Recognition of Immunity Protein 68 by a Nanobody

The target is immunity protein 68 from Bacteroidales, and the sequence used here may be a single domain of it. The site lies across helices and loops, where acidic side chains are interspersed with aromatic and other nonpolar ones. The binder is a nanobody of 118 residues. All structures and binding effects described here are computed; none has been measured.

Target sequence: MELYIKKWWGNYIGGCDDSLLLLDYFGNQEQYNLELSKILSDIHLNVLLKEDSVNGGDVYFCIDESYEPHFDMAIDVVIDLSAILLESIKNGEVNIEELDPNSEYSNFFSISTSKDDAMLLLSGLNKFINAPQEYELADFMDENELKELVDACKEMSSILTDCISQM

Starting nanobody: QVQLQESGGGLVQAGGSLRLSCAASGYLFRFYGMGWYRQAPGKEREFVAAISRRGDTDYADSVKGRFTISRDNAKNTVYLQMNSLKPEDTAVYYCAARGSSLRDYAYWGQGTQVTVSS

Predicted structure:
Amino acid sequence: MELYIKKWWGNYIGGCDDSLLLLDYFGNQEQYNLELSKILSDIHLNVLLKEDSVNGGDVYFCIDESYEPHFDMAIDVVIDLSAILLESIKNGEVNIEELDPNSEYSNFFSISTSKDDAMLLLSGLNKFINAPQEYELADFMDENELKELVDACKEMSSILTDCISQM
Amino acid sequence: QVQLQESGGGLVQAGGSLRLSCAASGYLFRFYGMGWYRQAPGKEREFVAAISRRGDTDYADSVKGRFTISRDNAKNTVYLQMNSLKPEDTAVYYCAARGSSLRDYAYWGQGTQVTVSS
Repeated sequence: MELYIKKWWGNYIGGCDDSLLLLDYFGNQEQYNLELSKILSDIHLNVLLKEDSVNGGDVYFCIDESYEPHFDMAIDVVIDLSAILLESIKNGEVNIEELDPNSEYSNFFSISTSKDDAMLLLSGLNKFINAPQEYELADFMDENELKELVDACKEMSSILTDCISQM
Repeated sequence: QVQLQESGGGLVQAGGSLRLSCAASGYLFRFYGMGWYRQAPGKEREFVAAISRRGDTDYADSVKGRFTISRDNAKNTVYLQMNSLKPEDTAVYYCAARGSSLRDYAYWGQGTQVTVSS
């Protein structure tokens, strides 16, 4: 099945090394049905979102005590995970091979969420949309590139808002 | 996707200097951490240096103080400045784009030979 998020994925969304780390996280999940609350906790994004601390800095997560990879920028993870959640809602499941054809993973998964958890993630996306220049990510993009990313985020946010309201 | 091409290898005398370059194709280069690995004949490929998107650097103990990794996002290029070269630095040097960690790389170049004569 073609990605619902195909129009956005692979450029400024899903197009960085943190995107590959996020897909590695999903590729290592044994269960098909994943709870958003567990995803946010596993990657330590739940704390950053609640503290409104996603505008810079490294994010660490631990798949187990012997493996401690880290994300380089939390806002990339918020954006990518928002897109992946939207894919799961619209298509019922996510195919890792469609997100990264070079991936070693071939598993599918589906994301289940409470309204509150989905709104927490969406709040992080909306704060970026409203003040993108306050984020370290903006230092890596020219004005036109940042506008393209923000416009894509606005489209995703509008659709996610509708999806969450129907829950 | 990132495609990588190394250049700048060659023959140099011990104590000399050499600068490797790695040209990346793809306008998203600035969103990847980059690194250098090397492989001497009959040995495993070993880590040399890494630089994150944000410019944070890390080095193997064997090269600290002698090698400097840097990046130029405007030119889509990562560099390895190698000073005070030793015969044991002789290897094929590979440029890589970061995967799931600073030392886990998703995309690799074909390598460039560095030979340090005594």

Residues are numbered sequentially along each chain, without an antibody numbering scheme. Mutations are always in the binder, and target residues are identified as such. Each mutant is made from the best design so far, called the template, and is compared with it.

1. Arg98→Pro and Leu102→Asn alter CDR3. Arg98 lies against the target's Asp17, forming a salt bridge with it and a hydrogen bond to the backbone of target His70, which Leu102 only grazes. This mutant is likely a better binder than the template. Pro98 just brushes target Asp17 and Leu20, while Asn102 rests on target Tyr67. In CDR1, Tyr32 gains hydrogen bonds to the backbone of target Gly15 and Cys16. Proline may restrain the loop and leave CDR1 room to settle, though the two mutations cannot be judged separately. Both pass into the template.

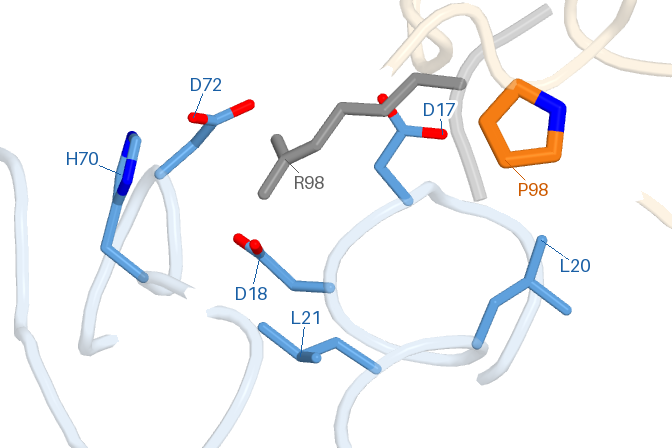
Arg98→Pro near target Asp17, Leu20 and His70, with the old side chain gray, the new one orange and target residues blue. Throughout, dashed lines are the polar contacts of just the one model drawn; the text goes by what most predictions agree on, which may be fewer bonds.

2. Leu28→Ile changes a CDR1 residue resting on target Asn11 and Tyr12, and Tyr107→Ile a CDR3 residue hydrogen-bonded to target Asn102. The modeled complex suggests that the pair leaves binding about the same. Ile28 keeps leucine's partners, as suits a similar nonpolar side chain, but Ile107 has no steady contact. The binder's Arg103 loses its salt bridge to target Asp24, while its Ser100 gains hydrogen bonds to target Asp100 and Ser103. Gains and losses may cancel, and the template is kept.

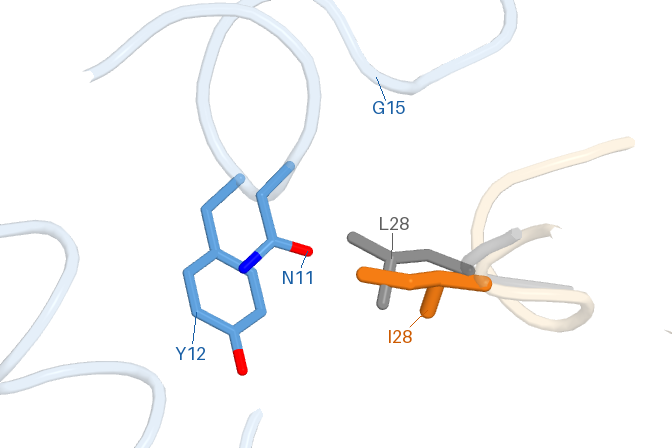
Leu28→Ile beside target Asn11, Tyr12 and Gly15.

3. Leu28→Glu, Phe31→Met and Gly33→Leu all fall in CDR1. Leu28 touches target Asn11 and Tyr12, and Phe31 sits against target Tyr12, Cys16 and Met141. Phe31 and Gly33 both hydrogen-bond through their backbones to target Asp17. The mutations are predicted to compromise affinity and are dropped. The backbone bonds survive, but Met31 retains only target Cys16 as a packing partner, and Glu28 brings a negative charge close to target Glu145. Lost nonpolar contact and charge repulsion are both plausible causes.

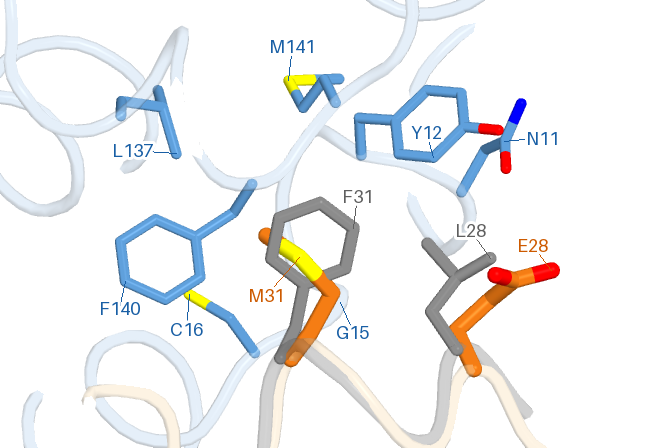
Phe31→Met and Leu28→Glu near target Asn11, Tyr12, Cys16 and Met141.

4. Tyr32→Met is paired with Arg103→His. Tyr32 lies along target Gly15, Cys16, Asp17 and Leu20, hydrogen-bonding to the backbone of the first two. Arg103 leans on target Tyr67 and forms a salt bridge with target Asp24. The pair is predicted to be strongly unfavorable to binding and is set aside. No reliable binding arrangement emerges. Methionine lacks tyrosine's ring and hydroxyl, and histidine is shorter than arginine and mostly uncharged, so either could be responsible.

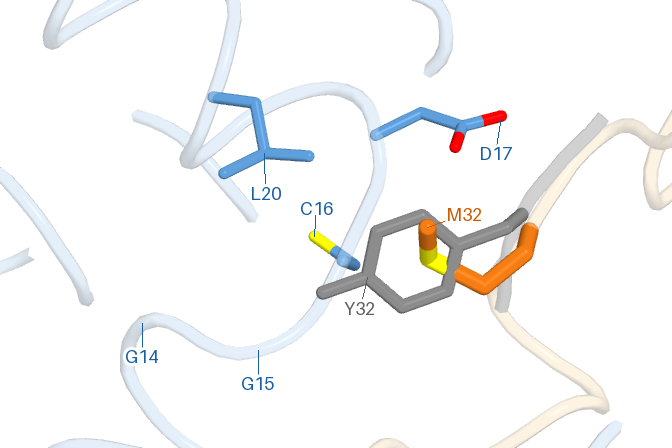
Tyr32→Met beside target Gly15, Cys16, Asp17 and Leu20.

5. Arg30→Lys and Phe31→Gln in CDR1 accompany Arg53→Asn in CDR2. Arg30 bonds to the backbone of target Phe140 and pairs with target Glu145, next to the nonpolar contacts of Phe31. Arg53 forms salt bridges with target Asp18, Asp72 and Asp76 and rests on target Met73 and Phe140. Predicted recognition of the target is far poorer than in the template, which stands. The mutant cannot be placed with confidence. It plausibly suffers from losing both an aromatic ring on a nonpolar patch and a positive charge among aspartates.

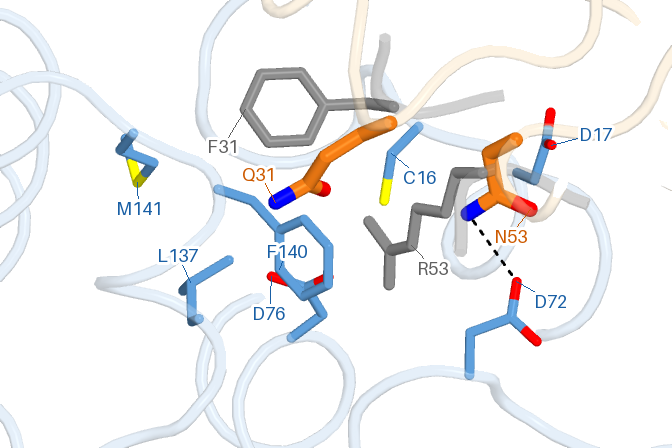
Phe31→Gln and Arg53→Asn near target Cys16, Asp72, Asp76, Phe140 and Met141.

6. Gly33→Tyr, Arg53→Lys and Arg54→Gln replace the glycine bonded to target Asp17 and both CDR2 arginines. Arg53 engages the aspartate cluster, while Arg54 bonds to the backbone of target Asp72 and pairs with target Glu136. The mutant is likely a much poorer binder and is discarded. Its position on the target is uncertain. Lysine keeps the charge but lacks the broad guanidinium group that can join several carboxylates, glutamine is neutral, and tyrosine may crowd the backbone contact.

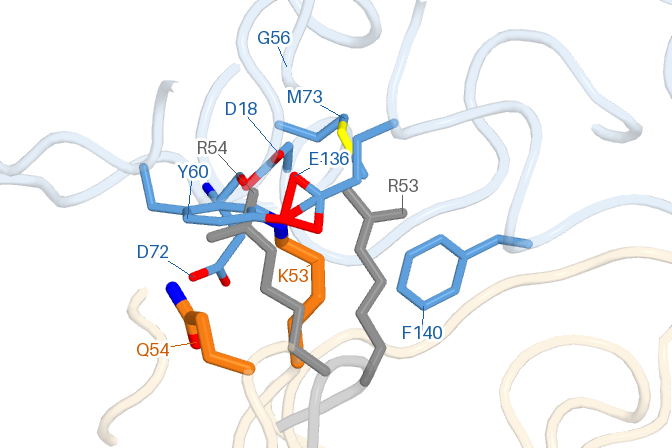
Arg53→Lys and Arg54→Gln near target Asp18, Asp72, Met73, Glu136 and Phe140.

7. Arg53→Tyr replaces the partner of target Asp18, Asp72 and Asp76, and Asn102→Leu restores the original residue where the template touches target Tyr67. Modeling suggests that the pair greatly loosens binding, so neither is kept. No dependable complex is obtained. Since the starting design is modeled on the target with Leu102, suspicion falls mainly on Tyr53, which cannot offset the acidic cluster.

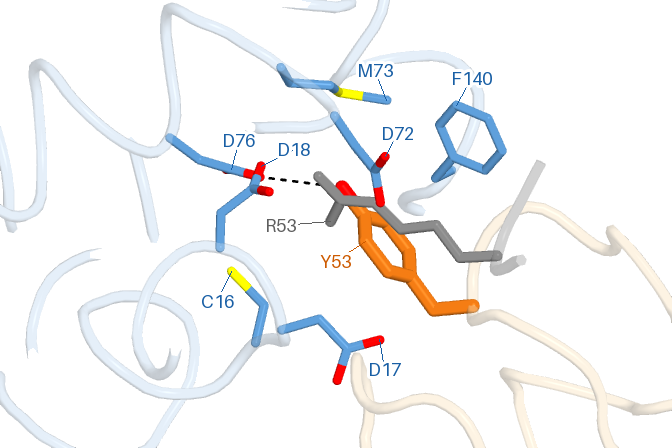
Arg53→Tyr among target Asp18, Asp72, Met73, Asp76 and Phe140.

8. Leu28→Pro, Arg54→Tyr and Tyr107→Arg change one residue in each CDR. Leu28 meets target Asn11 and Tyr12, Arg54 holds target Asp72 and Glu136, and Tyr107 bonds to target Asn102. The mutations are expected to compromise affinity severely, and the template is unchanged. With no trustworthy placement, the cause is open. Tyrosine cannot replace the salt bridge of Arg54, and proline may distort CDR1.

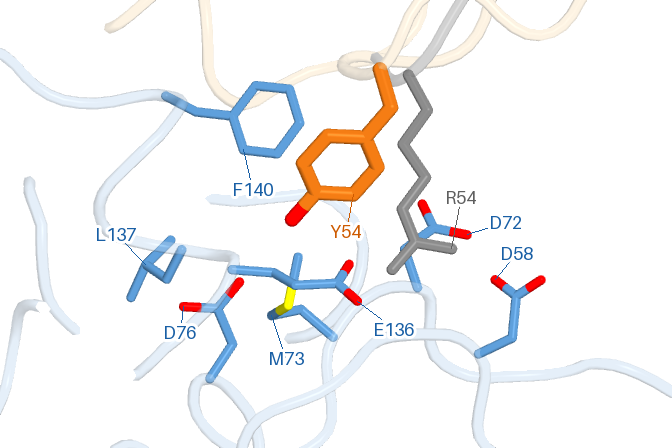
Arg54→Tyr near target Asp58, Asp72, Glu136 and Phe140.

9. Arg30→Lys, Tyr32→Ala and Arg53→Tyr act on the residues that respectively engage target Phe140 and Glu145, the target segment around Cys16, and the aspartate cluster. In the prediction, the combination seems highly unfavorable to binding, and it is not retained. The binder finds no well-defined position. Alanine would leave most of the space of Tyr32 empty, and the charge at position 53 is gone, so two neighboring anchors probably weaken together.

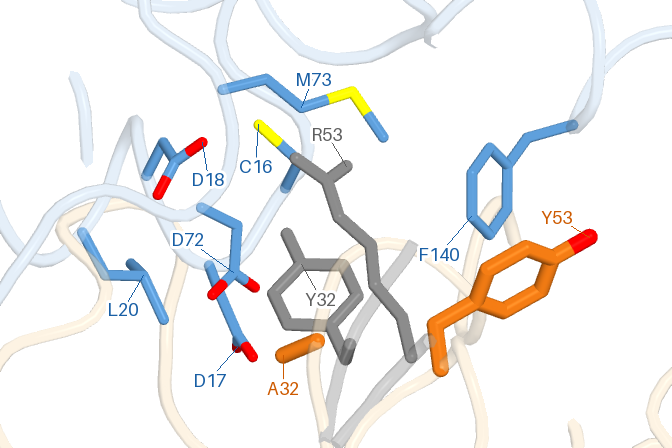
Arg53→Tyr and Tyr32→Ala, with the mutant laid onto the template's pose, near target Cys16, Asp17, Asp18, Leu20 and Asp72.

10. Arg30→Asn, Tyr32→His and Asn102→Val change the residues that contact target Phe140 and Glu145, target Gly15 to Asp17 and Leu20, and target Tyr67, respectively. Computed recognition is poorer than in the template, which remains in place. Asn30 keeps the backbone bond to target Phe140 but loses the salt bridge. His32 still lies on target Cys16 and Asp17 and bonds to target Gly15 and Asp17, but gives up the bond to target Cys16 and the contact with target Leu20. Val102 touches target Asp17 and Leu20 instead of Tyr67. The lost charge pair and smaller ring may each contribute.

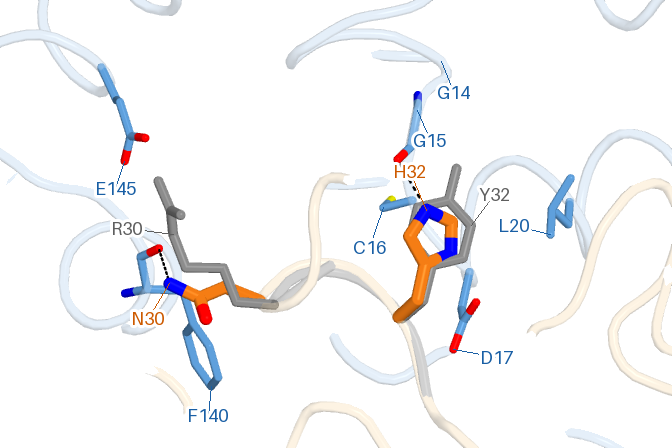
Tyr32→His and Arg30→Asn near target Gly15, Cys16, Asp17, Phe140 and Glu145.

11. Arg53→Tyr is combined with Pro98→Met and Asn102→Asp. Arg53 bridges the target's aspartates, Pro98 skims target Asp17 and Leu20, and Asn102 rests on target Tyr67. This mutant is likely a far poorer binder and is rejected. No convincing complex forms in the model. Removing a positive charge and adding a negative one probably suits this acidic site badly, and methionine also gives up any restraint that proline provides.

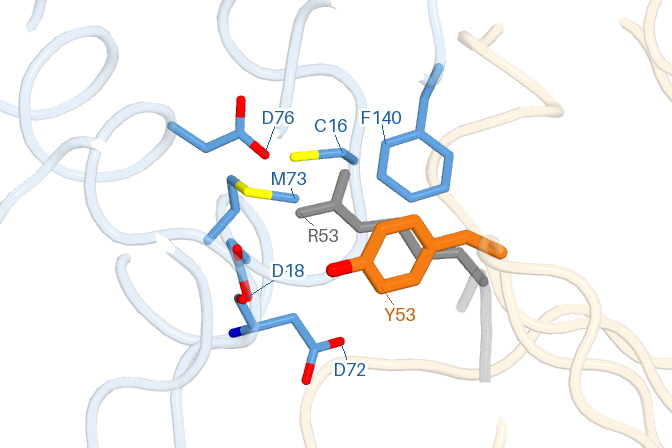
Arg53→Tyr beside target Cys16, Asp18, Asp72 and Asp76.

12. Phe31→Asp, Gly33→Val and Arg53→Lys replace the ring on target Tyr12, Cys16 and Met141, the glycine at target Asp17, and the arginine in the aspartate cluster. The calculation suggests that they loosen binding greatly, and the template stays. The mutant's orientation is unresolved. Asp31 would put a charge on a nonpolar patch beside target Asp17, a likely penalty. Lysine at position 53 has again appeared only alongside other mutations, so its own effect is unknown.

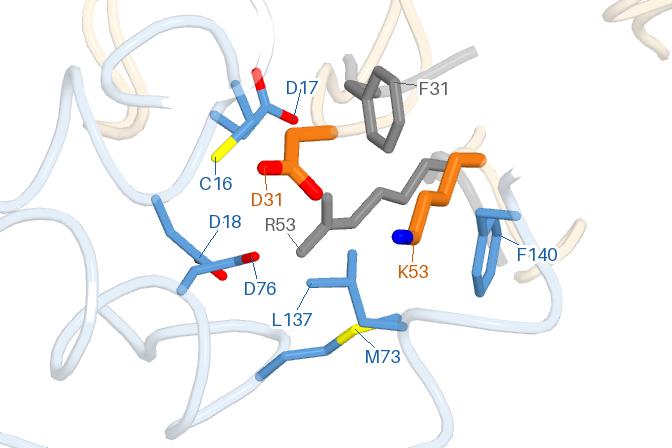
Phe31→Asp and Arg53→Lys, with the mutant laid onto the template's pose, near target Cys16, Asp17, Asp18, Asp76 and Phe140.

13. Tyr32→Asn, made alone, replaces the residue lying along target Gly15, Cys16, Asp17 and Leu20. The mutation is predicted to compromise affinity sharply and is not adopted. No credible binding geometry remains, and here the effect belongs to one position. Asparagine can form hydrogen bonds but lacks a broad, flat surface. A need for such a ring would fit the series, since the histidine mutant keeps a defined complex while those with methionine, alanine or asparagine do not.

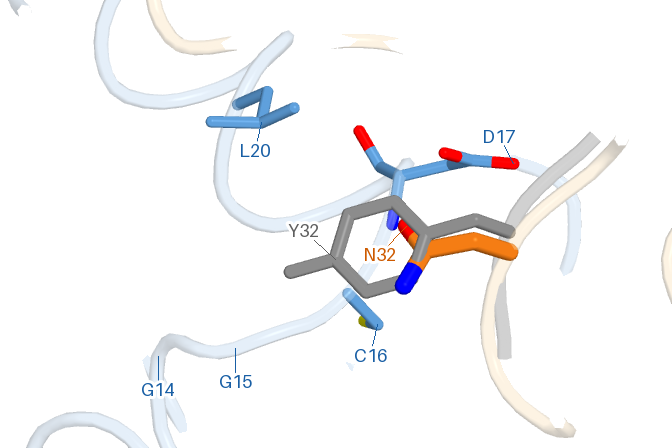
Tyr32→Asn beside target Gly15, Cys16, Asp17 and Leu20.

14. Gly99→Ala adds a methyl group to a CDR3 residue with no steady target contact. The model indicates that this mutation is favorable to binding. The backbone of Ala99 now hydrogen-bonds to target Asn102, and the binder's Ser100 settles against the same residue. The binder's Asp104 is also no longer close to the like charge of target Glu104. Because the new bond comes from the backbone, alanine probably helps by narrowing the shapes the loop can adopt. It joins the template.

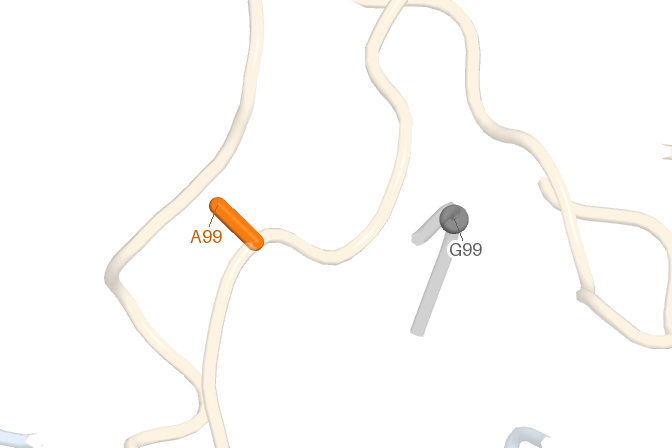
Gly99→Ala, with the previous binder laid onto the new pose and no target residue close enough to be drawn.

15. Ser52→Asp in CDR2 accompanies Tyr105→Lys and Ala106→Tyr in CDR3. Ser52 scarcely reaches target Asp72, the binder's Tyr105 rests on target Asn102, and Ala106 has no steady partner. Predicted recognition is improved over the template. Lys105 hydrogen-bonds to the backbone of target Asn102, and its charge may suit the acidic surroundings. Tyr106 makes no lasting contact, however, and Asp52 sits near the like charge of target Asp72, so the contacts explain the gain only in part. All three are carried forward, with none individually credited.

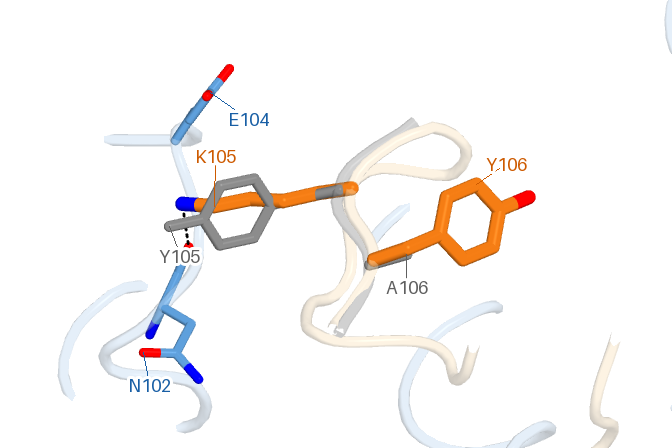
Tyr105→Lys and Ala106→Tyr near target Asn102 and Glu104.

16. Arg53→Val, made alone, replaces a side chain that now touches target Cys16 and Met73 while bridging target Asp18, Asp72 and Asp76. The mutant is likely a much poorer binder and is left behind. Val53 contacts target Asp72 and Phe140 without salt bridges, and the binder shifts. Phe31 loses target Tyr12, and Tyr32 loses target Leu20 and its bond to target Cys16. Arg53 thus appears to hold CDR1 in place too, consistent with the large predicted losses in every mutant lacking it.

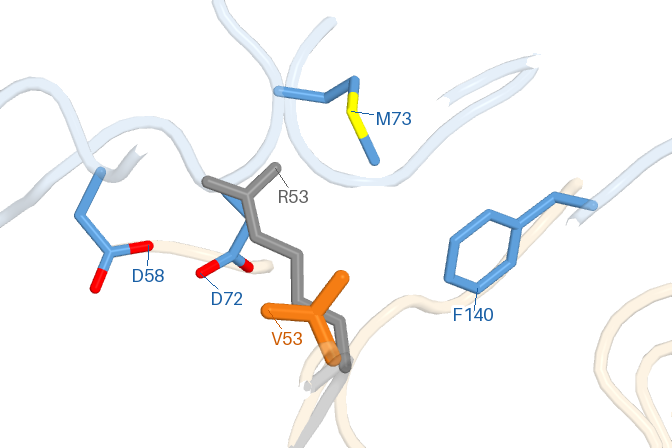
Arg53→Val, with the previous binder laid onto the new pose, near target Asp58, Asp72, Met73 and Phe140.

17. Ser100→Tyr, Arg103→Phe and Tyr107→Thr all lie in CDR3. Ser100 touches target Asn102, Tyr107 hydrogen-bonds to it, and Arg103 engages target Asp24 and Tyr67. The modeled complex suggests that the mutations loosen binding greatly, and they are not kept. The binder moves, Phe103 rests on target Leu20, and neither Tyr100 nor Thr107 finds a steady partner. Ala99 also loses its bond to target Asn102. The added aromatic surface apparently cannot make up for the lost polar contacts.

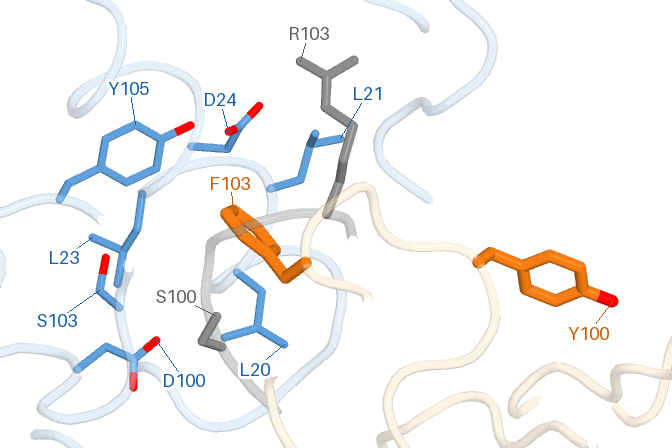
Arg103→Phe and Ser100→Tyr near target Leu20, Leu23, Asp24 and Asp100.

The best design overall is mutant 15, which carries Ser52→Asp, Arg98→Pro, Gly99→Ala, Leu102→Asn, Tyr105→Lys and Ala106→Tyr. It is predicted to bind far better than the starting nanobody, although its modeled interface is only moderately certain.

Final nanobody: QVQLQESGGGLVQAGGSLRLSCAASGYLFRFYGMGWYRQAPGKEREFVAAIDRRGDTDYADSVKGRFTISRDNAKNTVYLQMNSLKPEDTAVYYCAAPASSNRDKYYWGQGTQVTVSS

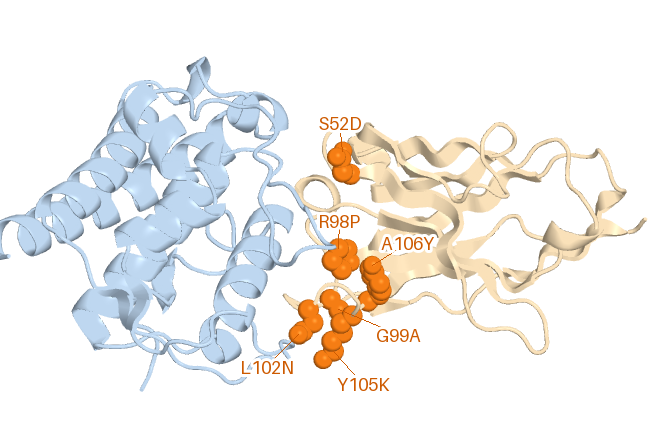
The whole final complex, with the target pale blue, the binder pale orange and side chains that differ from the start shown as orange spheres.

The predictions favor a binder that meets this target's carboxylates with arginines and its nonpolar patches with aromatic rings. The firmest evidence is for Arg53, in the cluster of target Asp18, Asp72 and Asp76, and for Tyr32, along target Gly15 to Asp17 and Leu20. Evidence from combined mutations also favors Phe31 on target Tyr12, Cys16 and Met141, and arginines at position 30 for target Glu145, position 54 for target Asp58 and Glu136, and position 103 for target Asp24.

In CDR3, the predictions favor alanine over glycine at position 99, within a loop that also carries Pro98, Asn102 and Lys105 and makes polar contacts along target Asp100 to Tyr105. They disfavor replacing Arg53, removing the ring at position 32, and combinations that place acidic residues at positions 28 or 31 or strip CDR3 of its polar contacts.